Designing a minibinder against a Streptomyces LexA-type domain

The target was a LexA repressor DNA-binding domain-containing protein from Streptomyces.

Target sequence: MHRVEHLTDIQERILRCIRQAIVDHGEAPTVREIGDAVGMSSRSSVHYQLVELEAKHAIVREPGRSRGIRLA

Starting binder, a helical minibinder of 90 residues: SELLEAYALFSDEDKKVLYKYIDELDELEKKSKKFSKKELRKKIKKILNKAIKELGEDKKKAIVTQIFYALPYEPDDVFVEVLREVENSQ

Modelled complex:
């Protein structure tokens, strides 16, 4: 049985932000746009959550691209 | 991934130090139009060199990798230029 990774409330909000940006604009949001959308005050706080989300296999990031986040 | 591999090199305490410097660079970016390009390059280098001294020279590439992912990637930015210079230096 494949176990679904548990996401925190903020991590779920970030994923919804990413999904909605793809639906609305055809591309992923930037780190700054994510922070603005979820009300996180610091860049490092958003960075921590994105690293956690990648470790939980919820996202994949393309290096060298500001809109390189994809849903897994 | 490159991001996760670099991240794994940092202890929890080192991550707190790294986050301090990411936020310091972000604050500098918000004020960047106040400075000439030459002044801005010096300020960025000073912050990066402090991060490398505190976290360890052996983690220089990993520090730069984390900062690249944490900050905006608009590629003509002086921040990107200086990050590349520091990464490639001895």
């Amino acid at each position: 049985m494949h176990r679904v990774e548990h996401l925190t409330d903020i991590q779920e909000r970030i994923l919804r932000c990413i999904r909605q940006a793809i639906v609305d604009h055809g591309e992923a949001p930037t780190v700054r746009e994510i922070g603005d959308a979820v009300g996180m005050s610091s860049r490092s706080s958003v960075h921590y959550q994105l690293v956690e989300l990648e470790a939980k296999h919820a996202i994949v990031r393309e290096p060298g691209r500001s809109r390189g986040i994809r849903l897994a | 991934s490159e991001l996760l591999e670099a991240y794994a090199l940092f202890s929890d305490e080192d991550k707190k130090v790294l986050y301090k410097y990411i936020d310091e660079l972000d604050e500098l970016e918000k004020k960047s139009k106040k400075f000439s390009k030459k002044e801005l390059r010096k300020k960025i280098k000073k912050i990066l060199n402090k991060a490398i001294k505190e976290l360890g020279e052996d983690k220089k590439k990993a520090i730069v990798t984390q900062i690249f992912y944490a900050l905006p990637y608009e590629p003509d930015d002086v921040f990107v230029e200086v990050l590349r210079e520091v990464e490639n230096s001895q």

The site on the target combined a basic patch at Arg32 and Arg43, a helical face running from Ser44 through His47, Tyr48 and Val51 to Ala55, and a strand and loop from Arg61 to Ser66. All structures and binding effects here were predicted by computation, and none was measured. Each trial edited the working design, the best binder so far, and was judged against it.

1. The first trial combined L4K, Q66T, Y73Q and E74N. Leu4 had rested against the target's Glu54 and Ala55, and Gln66 had hydrogen-bonded to its His47. Tyr73 had grazed target Ser66, to which Glu74 was hydrogen-bonded. When these edits were introduced, predicted binding was greatly weakened. No reliable binding arrangement emerged, perhaps because nonpolar contact and hydrogen bonds were disturbed together.

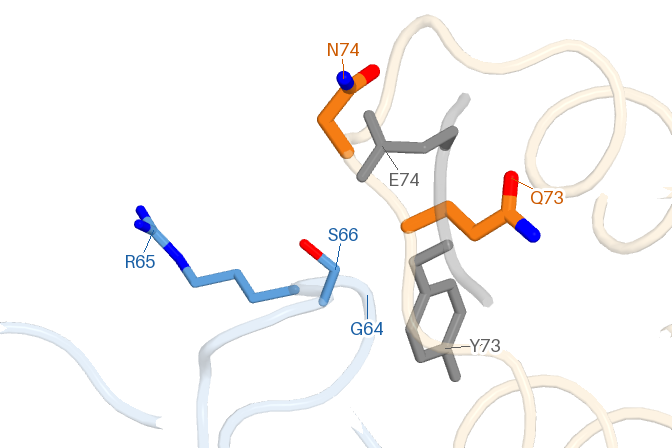
Y73Q and E74N near target Gly64, Arg65 and Ser66, with old side chains gray, new ones orange and target residues blue. In every panel, a dashed line is a polar contact in that particular model; only those that persist from model to model count as bonds in the text.

2. Next, Q66E alone replaced the amide bonded to target His47 with an acid of similar shape. When it was modeled, the complex was strongly destabilized. The binder could not be placed with confidence, suggesting that this version of the interface accommodated the charge poorly.

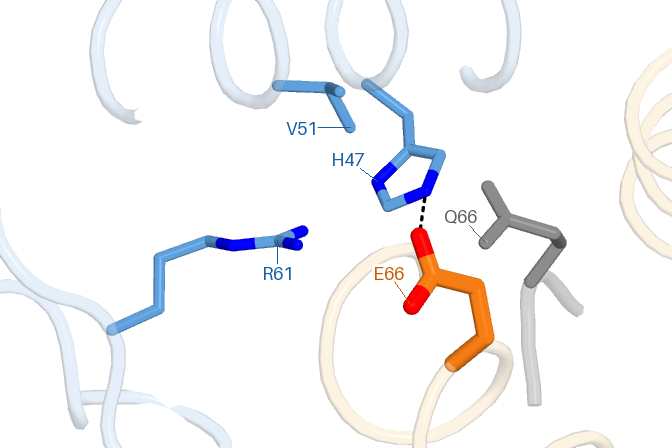
Q66E beside target His47, Val51 and Arg61.

3. L4I, Q66R, P72W and Y73N revisited the contacts with target Glu54, Ala55, His47 and Ser66, and replaced a proline that had brushed target Arg32 and Arg43. The changes seemed to hurt predicted binding badly. The binder's position became uncertain. Arginine may have been unwelcome near a basic surface, or tryptophan may have distorted the binder's loop.

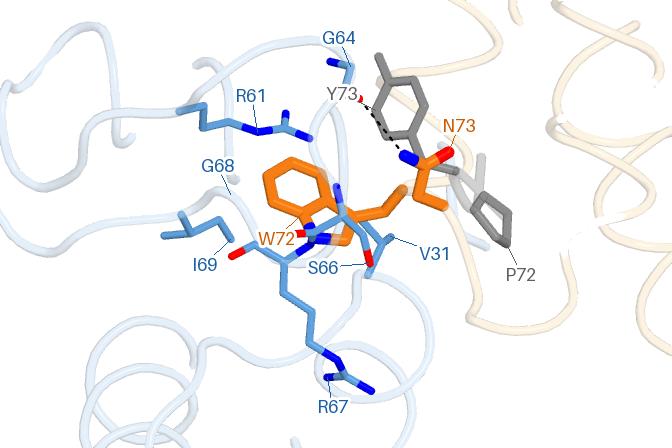
P72W and Y73N near target Val31, Arg61 and Ser66.

4. Of the residues changed by E13D, E29D and F68R, only Glu29 had held a steady contact, a salt bridge to target Arg32. Once the edits were introduced, the predicted interaction strengthened, and all were carried forward. Asp29 kept the bridge, Arg68 just reached target Pro63 and Gly64, and Asp13 made no lasting contact. The shorter acid may have held the bridge with less flexibility, but its contribution was not isolated.

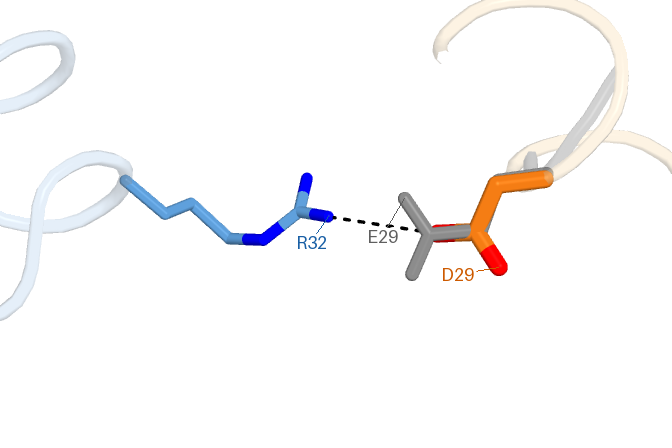
E29D beside target Arg32.

5. Then came S1D, Y7D and K30T. Ser1 had hydrogen-bonded to the target's Glu54, Tyr7 had leaned on its Val51, and Lys30 had skimmed its Ser41. The variant was predicted to bind about as well as the working design, which was retained. Asp1 put negative charge near target Glu54, Asp7 still met Val51, and Thr30 grazed Arg32. The binder's Tyr19 gained target His47 while its Ile22 lost Arg43, so gains and losses may have canceled.

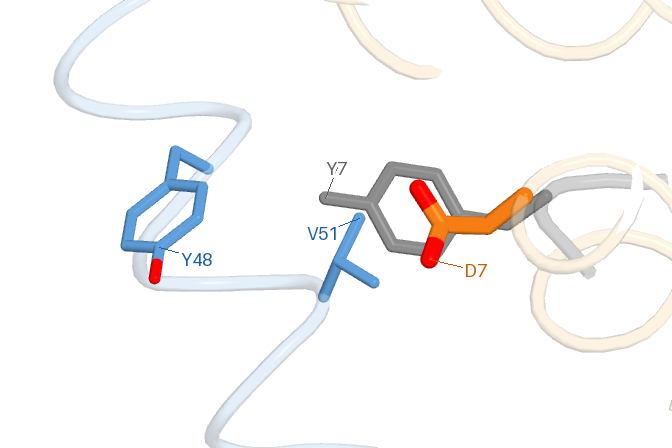
Y7D beside target Tyr48 and Val51.

6. L71F enlarged a loop residue that had lain against target Arg43. When it entered the working design, predicted binding improved greatly, and the edit was kept. Phe71 stayed against that arginine, plausibly because a flat aromatic ring suits a flat, positive guanidinium group. Elsewhere, Ile22 reached target His47 and Lys30 met target Arg32 despite their like charges, while Pro72 lost its packing against target Ser66 and Glu74 its hydrogen bond there.

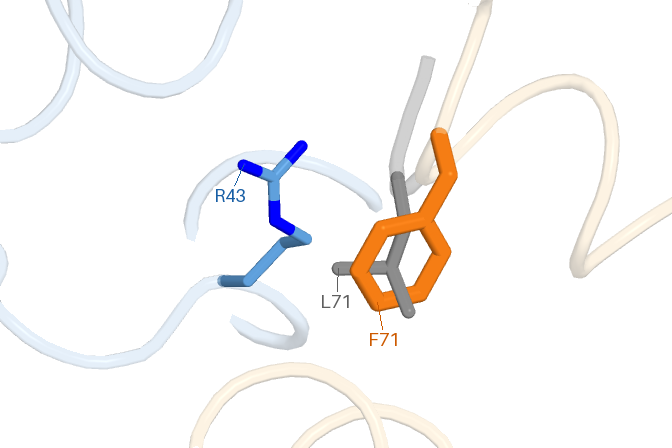
L71F beside target Arg43.

7. D26N, Y69F and P72Y came together. Asp26 had formed salt bridges with target Arg32 and Arg43, and Tyr69 had contacted target Arg61 and Pro63. Pro72 by now sat against target Val31 and Pro63, with a backbone hydrogen bond to Ser66. The modeled complex was severely destabilized and had no dependable geometry. Neutralizing the acid or losing the rigid proline could each have been responsible.

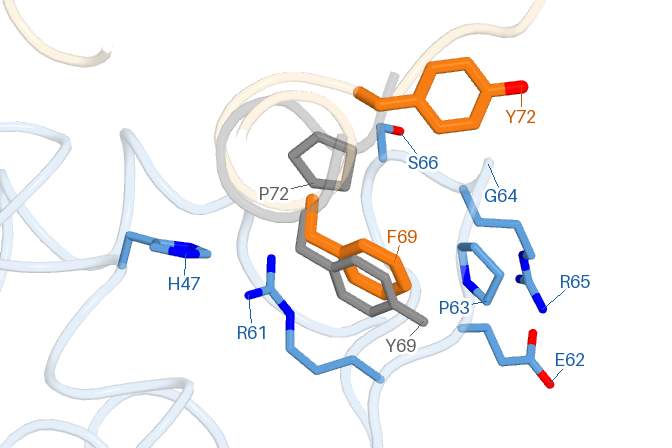
P72Y and Y69F near target Arg61, Pro63 and Ser66.

8. Y7D, R41K, Q66E and D77N changed the tyrosine on target Val51, the glutamine bonded to target His47, and binder residues 41 and 77, which lacked steady contacts. The set seemed to help predicted binding and was carried forward. Asp7 stayed on Val51, and Glu66 both hydrogen-bonded to His47 and pressed against it. The binder's Leu3 and Tyr19 reached that histidine as Ile22 left it, and Glu74 bonded to the backbone of target Ser66. Hydrogen bonds from Ser1 to target Glu54 and from Tyr69 to target Arg61 disappeared. Since Q66E alone had fared badly in trial 2, its effect apparently depended on the surrounding sequence.

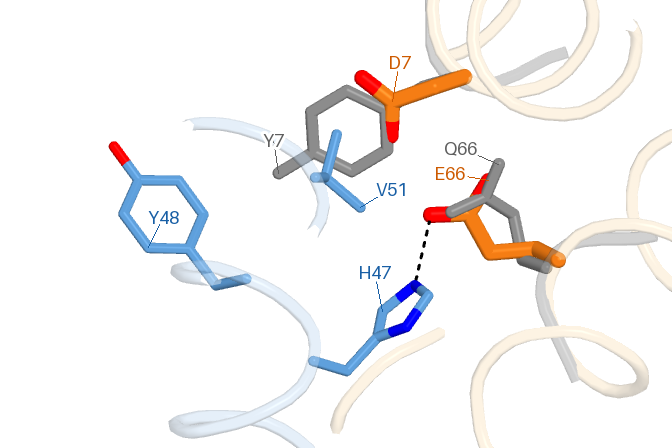
Q66E and Y7D near target His47, Tyr48 and Val51.

9. I22L, D23W and K30D all lay in the binder's second helix. Ile22 had touched target Arg43 and Ser44, Asp23 had hydrogen-bonded to their backbone and the serine side chain, and Lys30 had adjoined target Arg32. Once the edits were made, the computed interaction weakened sharply, leaving no clear docking position. Tryptophan could not reproduce the aspartate's hydrogen bonds, making it a likely cause.

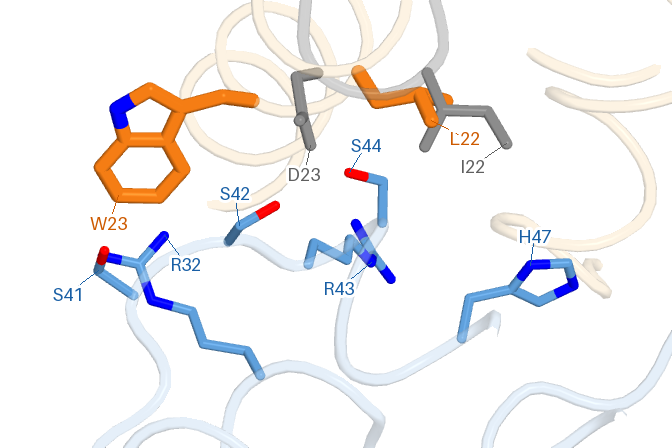
D23W and I22L near target Ser42, Arg43 and Ser44.

10. D26N, D29M, E66M and P72L replaced the acids facing target Arg32, Arg43 and His47, along with the proline against target Val31 and Pro63. This binder was expected to be far looser than the working design. Its contacts could not be assigned, but removing so much negative charge probably reduced attraction to the basic site.

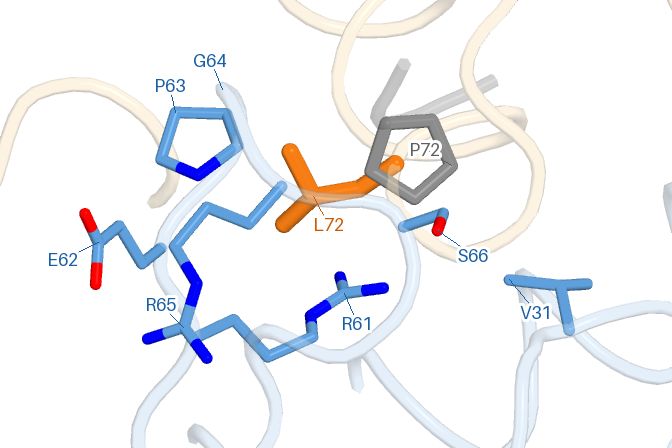
P72L, overlaid on the earlier design's pose, near target Val31, Pro63 and Ser66.

11. D26Q, Y69D and P72F altered the acid bridging the target's arginines, the ring on its Arg61 and Pro63, and the proline beside its loop. When they were introduced, predicted binding was much weakened. No trustworthy complex resulted, echoing trial 7 and suggesting that at least one of these positions needed its original side chain.

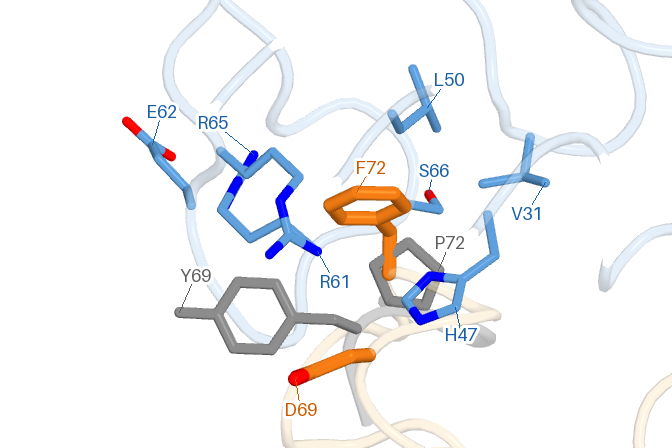
P72F and Y69D near target Val31, Arg61 and Ser66.

12. K30E, P72L and E74L changed the lysine near target Arg32, the same proline, and the glutamate bonded to the backbone of target Ser66. When they were modeled, the complex was heavily destabilized, and its arrangement was unresolved. An acid should suit a neighboring arginine, so the loop edits seemed the likelier cause.

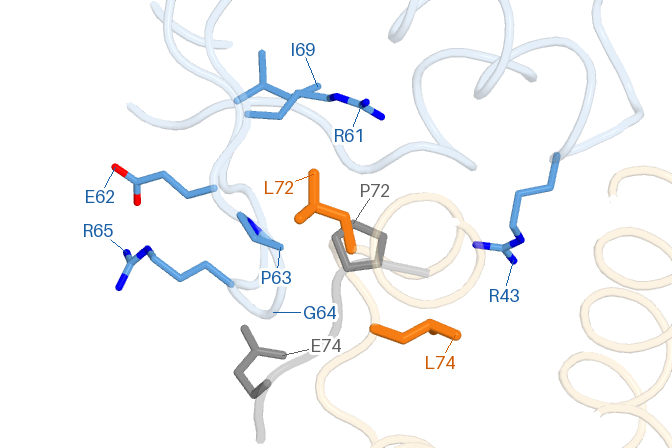
P72L and E74L near target Arg43, Pro63 and Arg65.

13. Y19Q, E66N and P72Y replaced a tyrosine spanning target Ser44, His47 and Tyr48, the acid bonded to that histidine, and again the loop proline. The edits seemed to hurt considerably in the prediction, and the binder found no convincing placement. Smaller side chains may have left the histidine uncovered, although losing the proline might have sufficed.

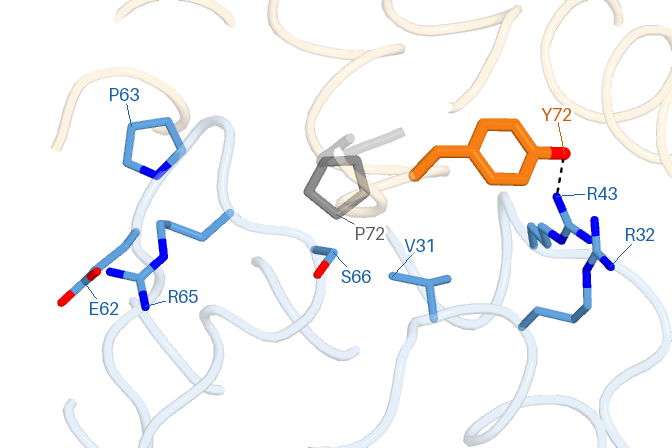
P72Y near target Val31, Pro63 and Ser66.

14. F71Y added only a hydroxyl to the ring against target Arg43. Once it was introduced, the predicted interaction weakened drastically. There were no reliable contacts to explain why, but the hydroxyl may have been crowded, or buried without a partner.

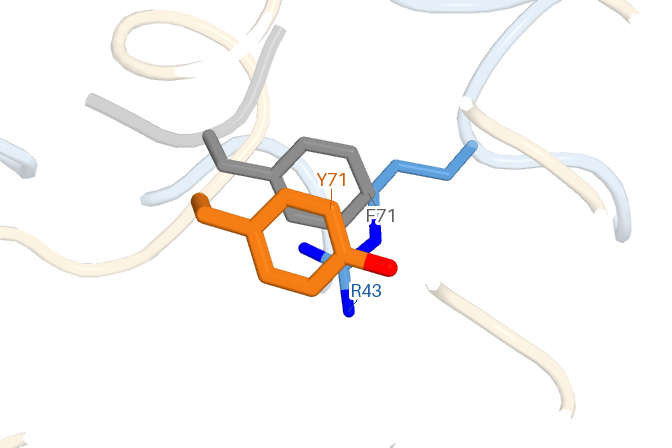
F71Y beside target Arg43.

15. L3N, Y19R, K30I and F71Y changed the leucine on target His47 and Val51, the tyrosine along the same target helix, and the neighbors of target Arg32 and Arg43. Binding was predicted to be far looser than for the working design, with no well-defined complex. F71Y alone had been enough for such a loss, so little could be learned about the other edits.

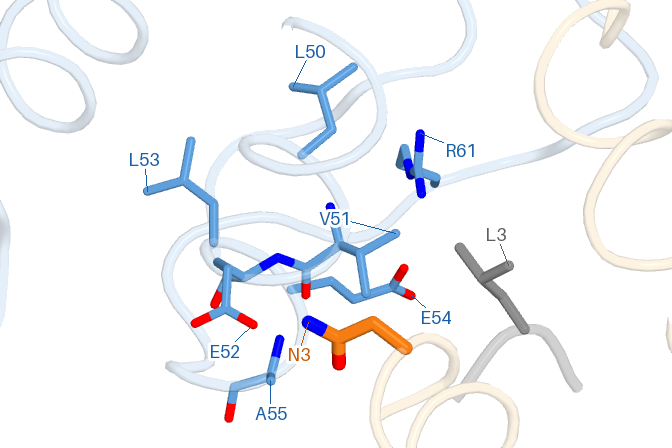
L3N, overlaid on the earlier design's pose, near target Val51, Glu54 and Ala55.

16. D7R, D23H and Y73S replaced the aspartate on target Val51, the aspartate bonded to target Arg43 and Ser44, and a tyrosine by then hydrogen-bonded to that arginine. When they were introduced, computed binding was greatly weakened. The binder's placement was again doubtful, and, as in trial 9, losing the Asp23 hydrogen bonds was a plausible reason.

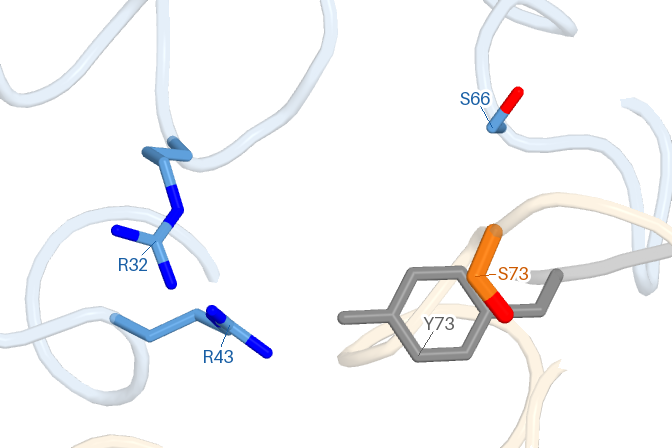
Y73S near target Arg32, Arg43 and Ser66.

The best design overall came from trial 8 and carried Y7D, E13D, E29D, R41K, Q66E, F68R, L71F and D77N. It was predicted to bind far better than the starting binder, through a confidently modeled interface.

Final sequence: SELLEADALFSDDDKKVLYKYIDELDELDKKSKKFSKKELKKKIKKILNKAIKELGEDKKKAIVTEIRYAFPYEPDNVFVEVLREVENSQ

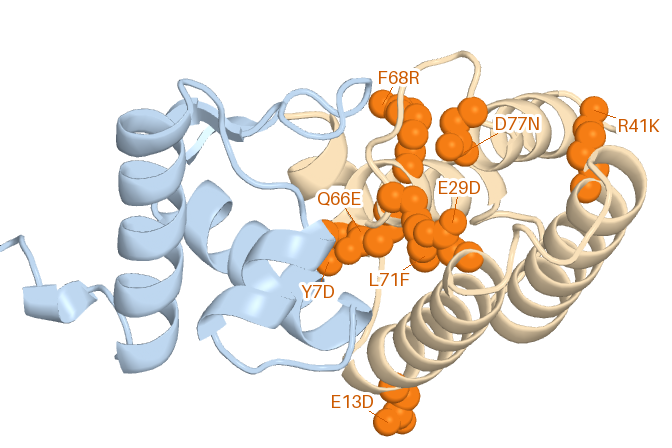
The whole final complex, with the target pale blue, the binder pale orange and side chains that differ from the start as orange spheres.

So what did this target want? The predictions favored phenylalanine at binder position 71 against target Arg43, the only gain traced to a single edit. Around it they favored acids: Asp26 and Asp29 for the target's basic patch, and Asp23 for the backbone of its Arg43 and Ser44. The binder's Leu3, Leu4, Tyr19, Ile22 and Ala70 covered the target helix with largely nonpolar surface, while its Tyr69 and Pro72 fitted against target Pro63. Binder position 66 offered target His47 a hydrogen bond through glutamine or, in the later background, glutamate, and position 7 accepted either tyrosine or aspartate.

The predictions most directly disfavored tyrosine at binder position 71. They also argued against replacing the binder's Tyr19, Asp23, Asp26, Tyr69 or Pro72. Every variant that did so fared far worse, although each carried other edits that may have shared the blame.